# Side-chain replacements in a minibinder against an IscA-like protein

The target, an IscA-like FeS cluster assembly protein from Oscillatoriales: MIHLTQSATNEVLRQQSRKNDSNLLFRLGVKSGGCCDWVYTFSLEPSATANDGVYQCGSIKIVIDSHSAPYLEGLTLDYSEDLMGGGFRFDNPNAAKTCSCGHSFVRKS

The starting binder, an 80-residue helical miniprotein: SREFWRNNREFQRAYREFERLRREFPRGEVRRELEEAVRMNQEMAAILRAHPEDEMMRSQLENLERNLARLRELLRRLAQ

This is the structural model for those sequences.
Amino acid sequence: MIHLTQSATNEVLRQQSRKNDSNLLFRLGVKSGGCCDWVYTFSLEPSATANDGVYQCGSIKIVIDSHSAPYLEGLTLDYSEDLMGGGFRFDNPNAAKTCSCGHSFVRKS
Amino acid sequence: SREFWRNNREFQRAYREFERLRREFPRGEVRRELEEAVRMNQEMAAILRAHPEDEMMRSQLENLERNLARLRELLRRLAQ
Repeated sequence: MIHLTQSATNEVLRQQSRKNDSNLLFRLGVKSGGCCDWVYTFSLEPSATANDGVYQCGSIKIVIDSHSAPYLEGLTLDYSEDLMGGGFRFDNPNAAKTCSCGHSFVRKS
Repeated sequence: SREFWRNNREFQRAYREFERLRREFPRGEVRRELEEAVRMNQEMAAILRAHPEDEMMRSQLENLERNLARLRELLRRLAQ
């Protein structure tokens, strides 16, 4: 299960509003790269595919493909507007190591 | 727009706090904290630049670039 803080929910809602579509799905995923093995990806998309899990988190529908799902199980997504390090924050129980910027990680074995 | 006013207000608040900290703490300590913040934002930006196709990641990159500009301005003022 994925958890979004109120701050993260507000940011997703803001991005939906910028695109004038409150029905957009919030895609979360991982792909190889970054300073560690895996980098988080996030986007707004109009629809899911057959290989996606769809999750309701408050007012946000989240989509995660089957490859990414085990990497993100139990993730808490937060958002900060702090000048010193604002943006999405990933608290991932599946990460053994996280880079200093917090956007890439090494999976627990 | 609401985003414009939020961003401008946050910078002005950060600038006032910076001026207070500059008076209360050694310049070297304030400089080190600002330099660390620049480094962290540069690392995040490098990751986001590697994924130019994601619109939300591009939006976050734009925010980080604004933060970097603000941090660099604070560093310039600290040097004076």

The site on the target combined a strand surface (Lys31, Val39, Thr41, Phe42, Phe88), a polar helix face (Gln15, Arg18, Lys19) and two loops, Glu81 to Gly87 and Cys99 to His103.

All structures and outcomes here were computed by prediction, not measured. Each mutant was built on the best binder so far, called the reference, and its replacements were carried forward only if it became the new reference.

## E55W + M57L

Binder Glu55 formed a salt bridge with target Lys19, and binder Met57 lay against target Thr41 and Phe42. The pair appeared to leave predicted affinity much lower. No reliable pose emerged, so the lost charge pairing and a poorer fit of branched leucine were only possible explanations.

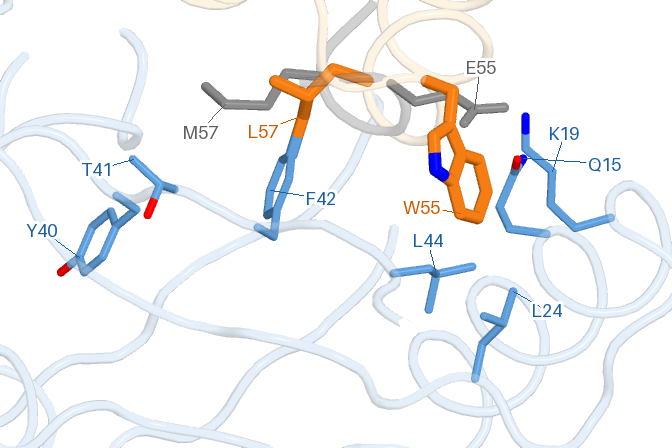
E55W + M57L near target Lys19, Thr41 and Phe42, with old side chains gray, new ones orange and target residues blue. Throughout, dashed lines are the polar contacts of just the one model drawn; only those that persist from model to model count as bonds in the text.

## I47V + Q60K

Binder Ile47 touched target Val39 and His103, while binder Gln60 rested on target Phe42. These replacements seemed to hurt predicted binding. The complex could not be modelled with confidence; shorter valine may have loosened the packing, or lysine may have buried an unpaired charge.

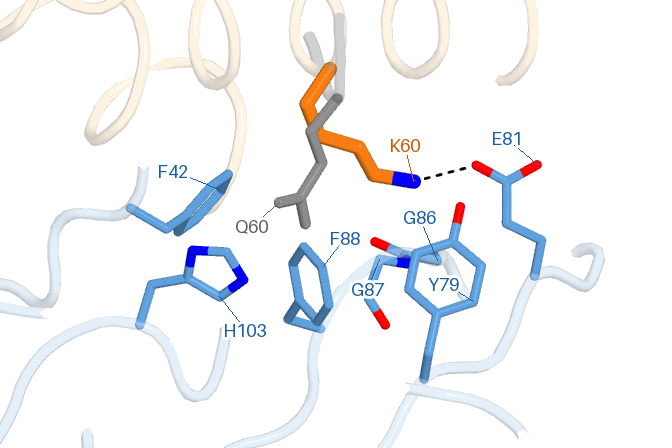
Q60K among target Phe42, Phe88 and His103.

## E3L + E10D

Binder Glu3 grazed target Arg14, and binder Glu10 sat near the like-charged target Glu81. The modelled complex was likely no different in strength from the reference. Neither new residue held a steady contact, suggesting that both positions were peripheral.

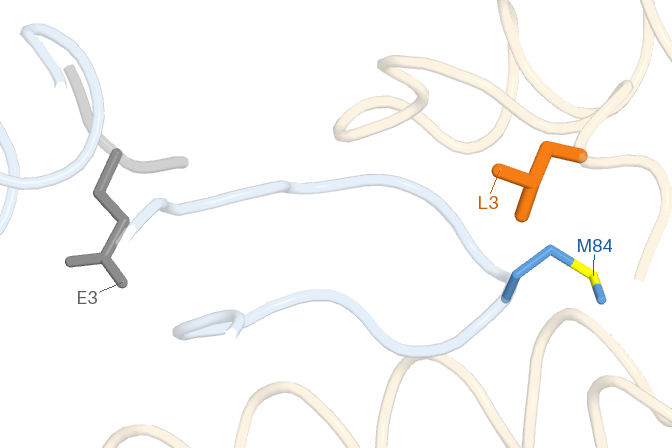
E3L and target Met84, with the old binder laid onto the new pose.

## H51M + M57W

Binder His51 leaned on target Lys31, and binder Met57 on target Thr41 and Phe42. Predicted affinity came out lower. The binder's placement was uncertain, though tryptophan may have been too bulky for this strand surface.

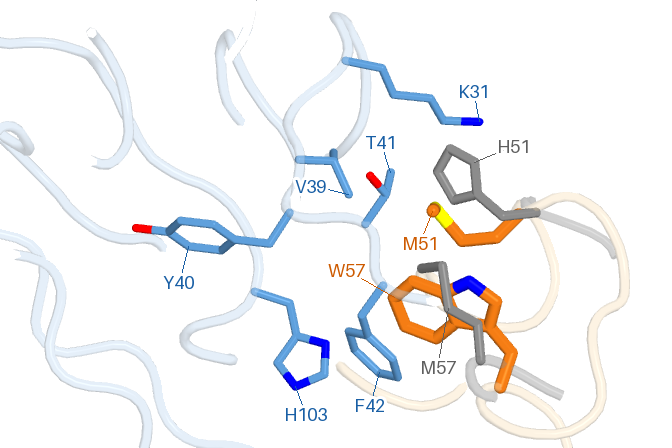
H51M + M57W beside target Lys31, Thr41 and Phe42.

## R6V + R39N + M56R

Binder Arg6 paired with target Glu81 near target Arg14, and binder Arg39 skimmed target Ser100. Binder Met56 nestled among target Gln15, Phe26, Phe42, Ser43, Leu44 and Phe88. The combination seemed to weaken computed binding. There was no dependable pose, but putting a charge into that largely hydrophobic pocket was a plausible cause.

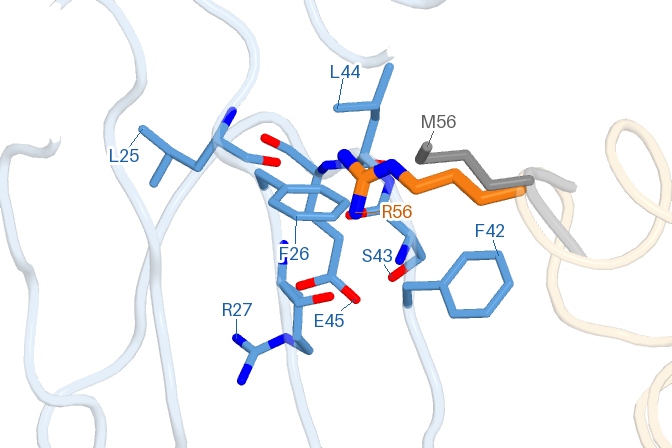
M56R near target Phe26, Phe42 and Leu44, with the mutant laid onto the earlier design's pose.

## M40I + N63F

Binder Met40 only brushed target Ser100 and Cys101, as binder Asn63 did target Arg14 and Tyr79. The predicted complex was likely tighter, and this mutant became the reference. Binder Ile40 now packed against target Cys101, and binder Phe63 covered target Gly86 and Gly87. Glycines leave backbone accessible to a flat ring, although either replacement could have supplied the gain.

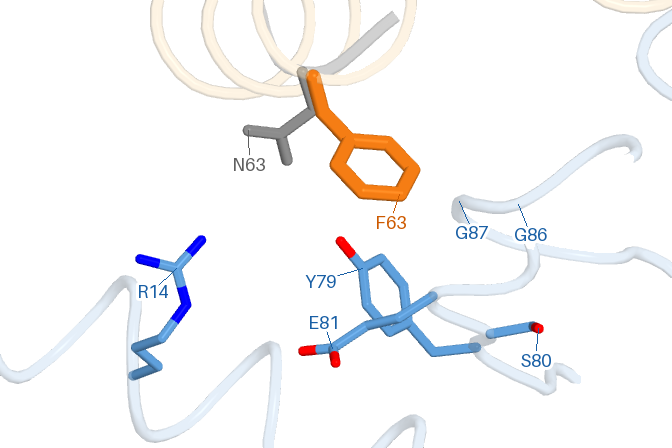
N63F beside target Tyr79, Gly86 and Gly87.

## M44A + N67Q

Binder Met44 contacted target Cys101 and His103, and binder Asn67 contacted target Leu83. The pair appeared to raise predicted affinity and was carried forward. Binder Ala44 kept both partners, while binder Gln67 hydrogen-bonded to the backbone of target Asp82. Alanine may have let the helix settle closer, since binder Leu48 now reached target His103.

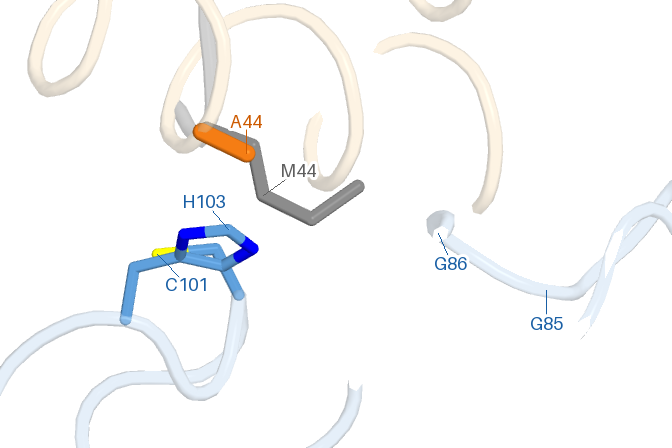
M44A facing target Cys101 and His103.

## D54S + Q60Y

Binder Asp54 hardly reached target Phe42 and Ser43, and binder Gln60 lay on that same phenylalanine. These replacements seemed to help modelled binding, giving a new reference.

Binder Ser54 hydrogen-bonded to the backbone of target Phe42 and touched target Ser43. Binder Tyr60 fitted among target Phe42, Gly87, Phe88 and His103, with hydrogen bonds to the Phe88 backbone and to His103. Both new hydroxyls probably helped fix the binder in place.

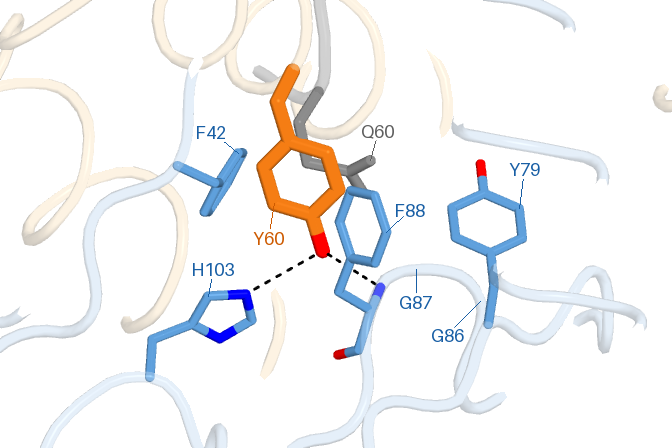
Q60Y among target Phe42, Gly87, Phe88 and His103.

## I47Y + Y60L

Binder Ile47 sat on target Val39 and His103, and binder Tyr60 bonded to target Phe88 and His103. The complex was predicted to be far looser. Binder Tyr47 kept its partners and added a bond to the backbone of target Tyr40, but binder Leu60 retained only target Phe42. Binder Ile40 and Ala44 also left target Cys101, so both lost bonds at 60 and extra bulk at 47 may have contributed.

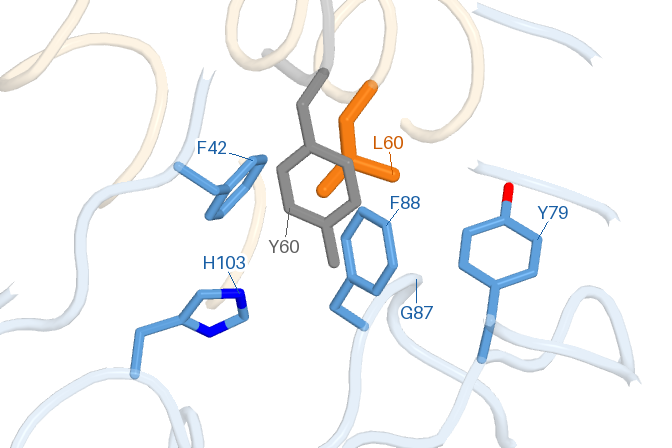
Y60L near target Phe42, Phe88 and His103.

## R13L + A44M

Binder Arg13 made a salt bridge with target Glu81, and binder Ala44 touched target Cys101. Computed affinity appeared lower. Binder Leu13 had no stable partner, while binder Met44 reached target His103 as binder Leu48 lost it. That fitted a preference for a small residue at 44, though the change at 13 could also have mattered.

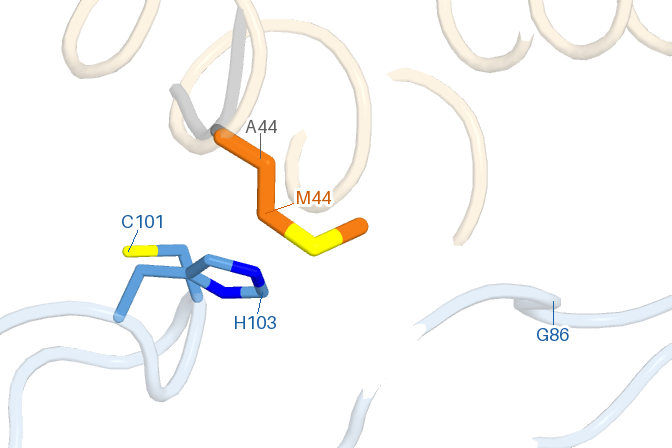
A44M beside target Gly86, Cys101 and His103.

## L34A + I47V + E53R

Binder Leu34 touched target Met84, binder Ile47 spanned target Val39 and His103, and binder Glu53 paired with target Lys31 beside target Thr41. The set seemed to hurt predicted binding. Binder Ala34 kept its contact, but binder Val47 lost the histidine and binder Arg53 held nothing steadily. Thinner packing and charge reversal next to a lysine were both reasonable suspects.

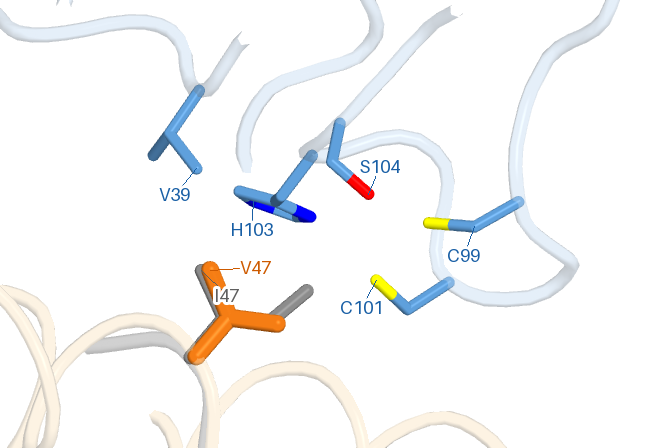
I47V near target Val39 and His103.

## A37E + M56W + Y60F

Binder Ala37 touched target Met84, binder Met56 filled the pocket by target Phe26, and binder Tyr60 bonded to target Phe88 and His103. The modelled complex was likely much looser.

Binder Glu37 gained a bond to the backbone of target Gly85 and binder Trp56 reached more of the pocket, but binder Phe60 made neither of tyrosine's hydrogen bonds. The missing hydroxyl, crowding by tryptophan or the added charge could have outweighed the new contacts.

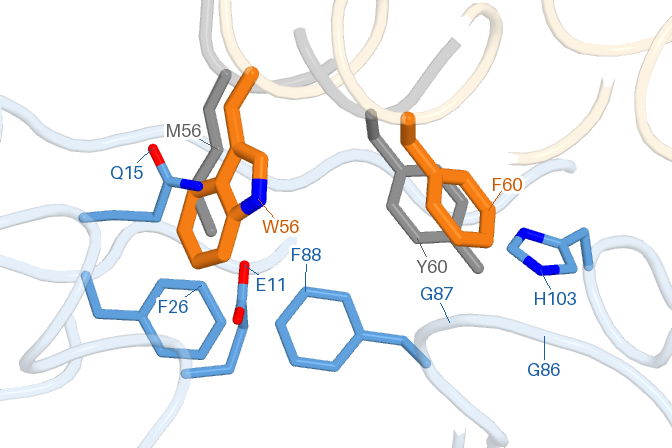
M56W + Y60F among target Gln15, Phe26, Phe88 and His103.

## R39N + L71V

Binder Arg39 lay just within reach of target Ser100, and binder Leu71 rested on target Leu83. Predicted affinity seemed to stay where it was. Binder Asn39 made no lasting contact, and binder Val71 shifted to target Met84, apparently an even hydrophobic trade.

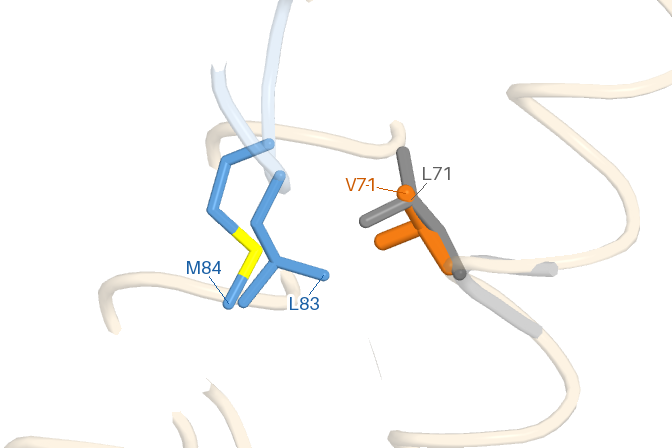
L71V beside target Leu83 and Met84.

## E33M + A37Q + R70I

Binder Glu33 grazed target Met84, binder Ala37 packed against it, and binder Arg70 had no steady partner. Together the replacements seemed to help computed binding, and all were kept.

Binder Gln37 added a hydrogen bond to the backbone of target Gly85, while binder Met33 and Ile70 only skimmed the loop. Binder Glu17 also gained bonds to the backbone of target Leu83 and Met84. A better grip on this loop may have outweighed losing the salt bridge from binder Arg6.

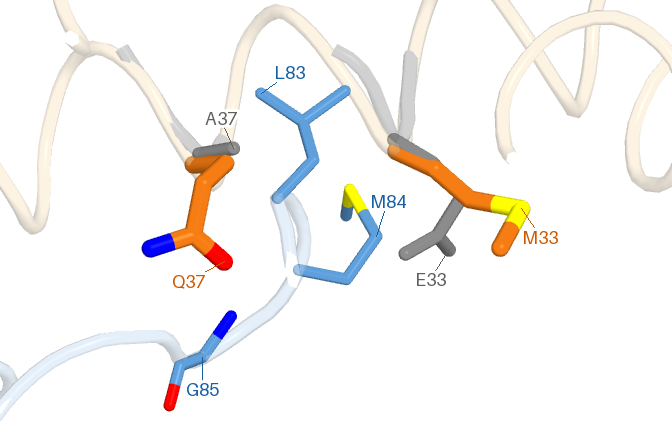
E33M + A37Q along target Leu83, Met84 and Gly85.

## R13H + L74F

Binder Arg13 paired with target Glu81, and binder Leu74 scarcely met target Leu83. The predicted complex was about as tight as the reference. Binder His13 still touched the glutamate without a salt bridge, and binder Phe74 settled on the leucine. Either the bridge mattered little or the new packing offset its loss.

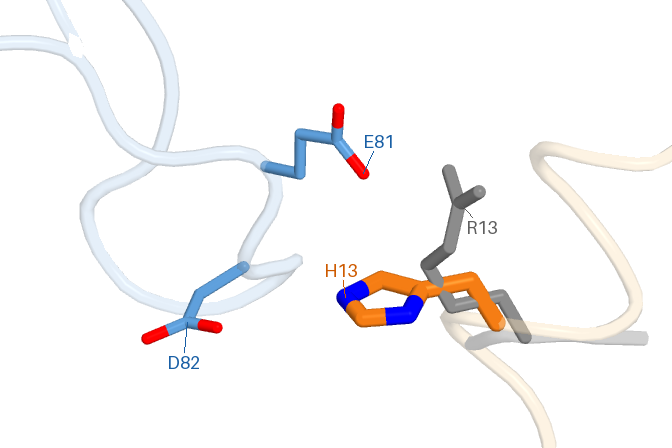
R13H near target Glu81 and Asp82.

## M33R + Y60E

Binder Met33 brushed target Met84, while binder Tyr60 bonded to target Phe88 and His103. The pair appeared to leave predicted affinity unchanged. Binder Arg33 stayed marginal. Binder Glu60 lost the histidine but kept the other packing and the bond to the target Phe88 backbone, suggesting that this bond mattered more than an aromatic ring.

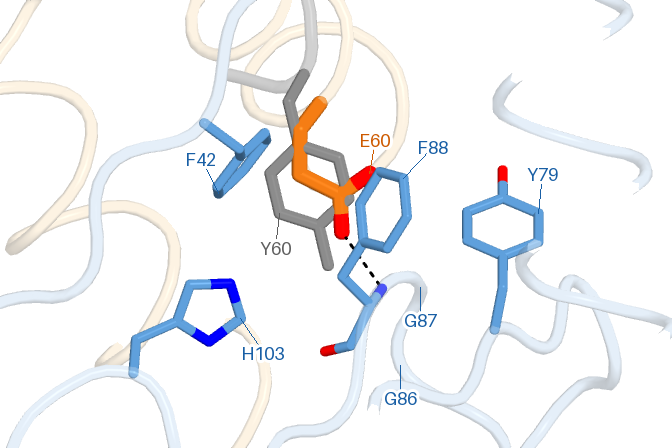
Y60E among target Phe42, Gly87, Phe88 and His103.

## H51N + E55D

Binder His51 lay against target Gly33 and Val39, and binder Glu55 paired with target Lys19. These replacements seemed not to matter for modelled binding. Binder Asn51 hydrogen-bonded to target Lys31 instead, and binder Asp55 preserved the salt bridge, which probably kept the balance.

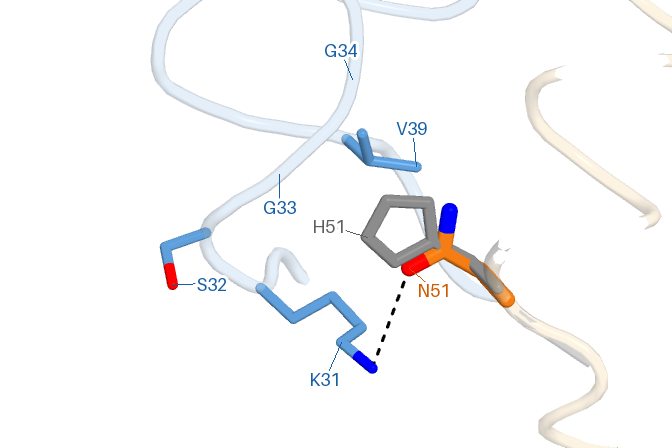
H51N beside target Lys31, Gly33 and Val39.

## S54R + Y60M + F63H

Binder Ser54 and Tyr60 bonded to the target backbone at Phe42 and Phe88 respectively, and binder Phe63 covered target Gly87. The computed complex was likely looser. Binder Arg54 moved to target Thr41, binder Met60 kept much of the packing, and binder His63 made only glancing contacts. Both backbone bonds were gone, a likely part of the cost.

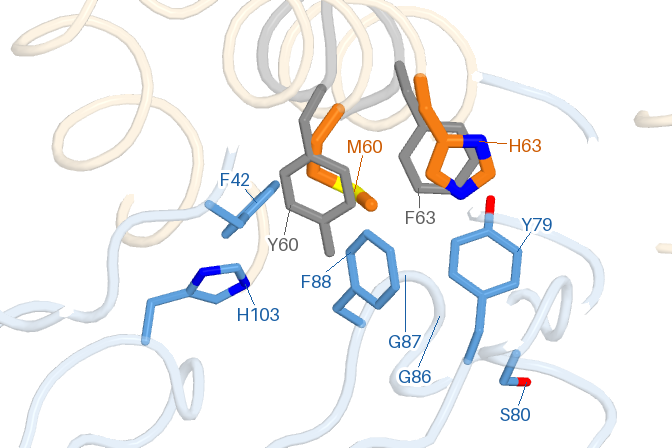
Y60M + F63H near target Phe42, Tyr79, Gly87 and Phe88.

## Q37A + H51N + S54A

Binder Gln37 and Ser54 bonded to the target backbone at Gly85 and Phe42 respectively, and binder His51 touched target Gly33 and Val39. Predicted affinity appeared to fall. The alanines still touched target Met84 and Ser43 but lost those bonds, and binder Asn51 lay on target Lys31. Since H51N had been tolerated alongside E55D, one or both alanines were probably responsible.

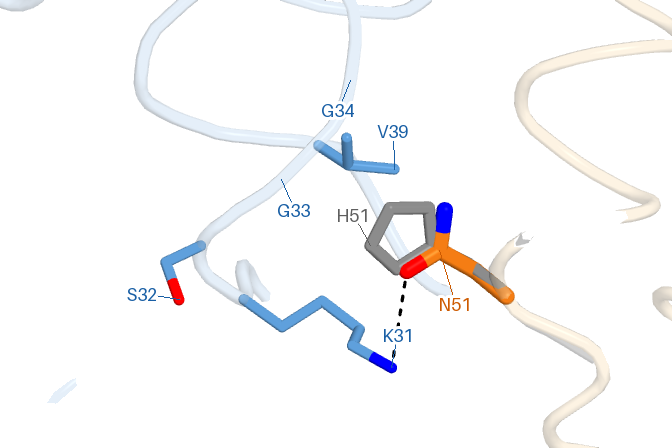
H51N with target Lys31, Gly33 and Val39.

## What this target wants from a binder

The best design carried M40I + N63F + M44A + N67Q + D54S + Q60Y + E33M + A37Q + R70I and was predicted to bind far better than the start, with a confidently modelled interface.

Its sequence: SREFWRNNREFQRAYREFERLRREFPRGEVRRMLEEQVRINQEAAAILRAHPESEMMRSYLEFLERQLAILRELLRRLAQ

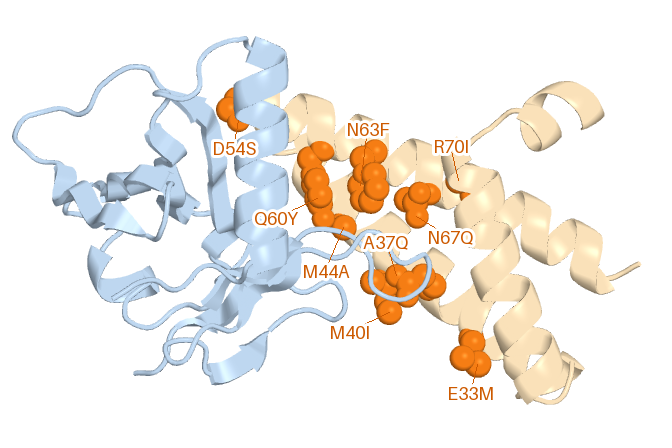
The whole final complex, with the target pale blue, the binder pale orange and side chains that differ from the start as orange spheres.

The predictions favored hydrophobic packing combined with hydrogen bonds to the target backbone, although replacements always came in groups, so each position's role remained an inference. Packing came from binder Met56 in the pocket by target Phe26, binder Met57 and Ile47 on the strands, and binder Phe63 over target Gly87. Binder Ile40 and a small Ala44 suited target Cys101.

For backbone bonds, the favored binder residues were Ser54, Gln37, Glu17 and Tyr60, with glutamate tolerated at 60. At the rim, acidic residues at binder positions 53 and 55 complemented target Lys31 and Lys19, while binder positions 3, 10, 39 and 71 accepted change.

The predictions disfavored mutants that put positive charge at binder positions 53, 54, 56 or 60, tryptophan at 55 to 57, or valine or tyrosine at 47. Every mutant that gave up the bond from position 60 to the target Phe88 backbone also fared worse, even when much of its packing survived.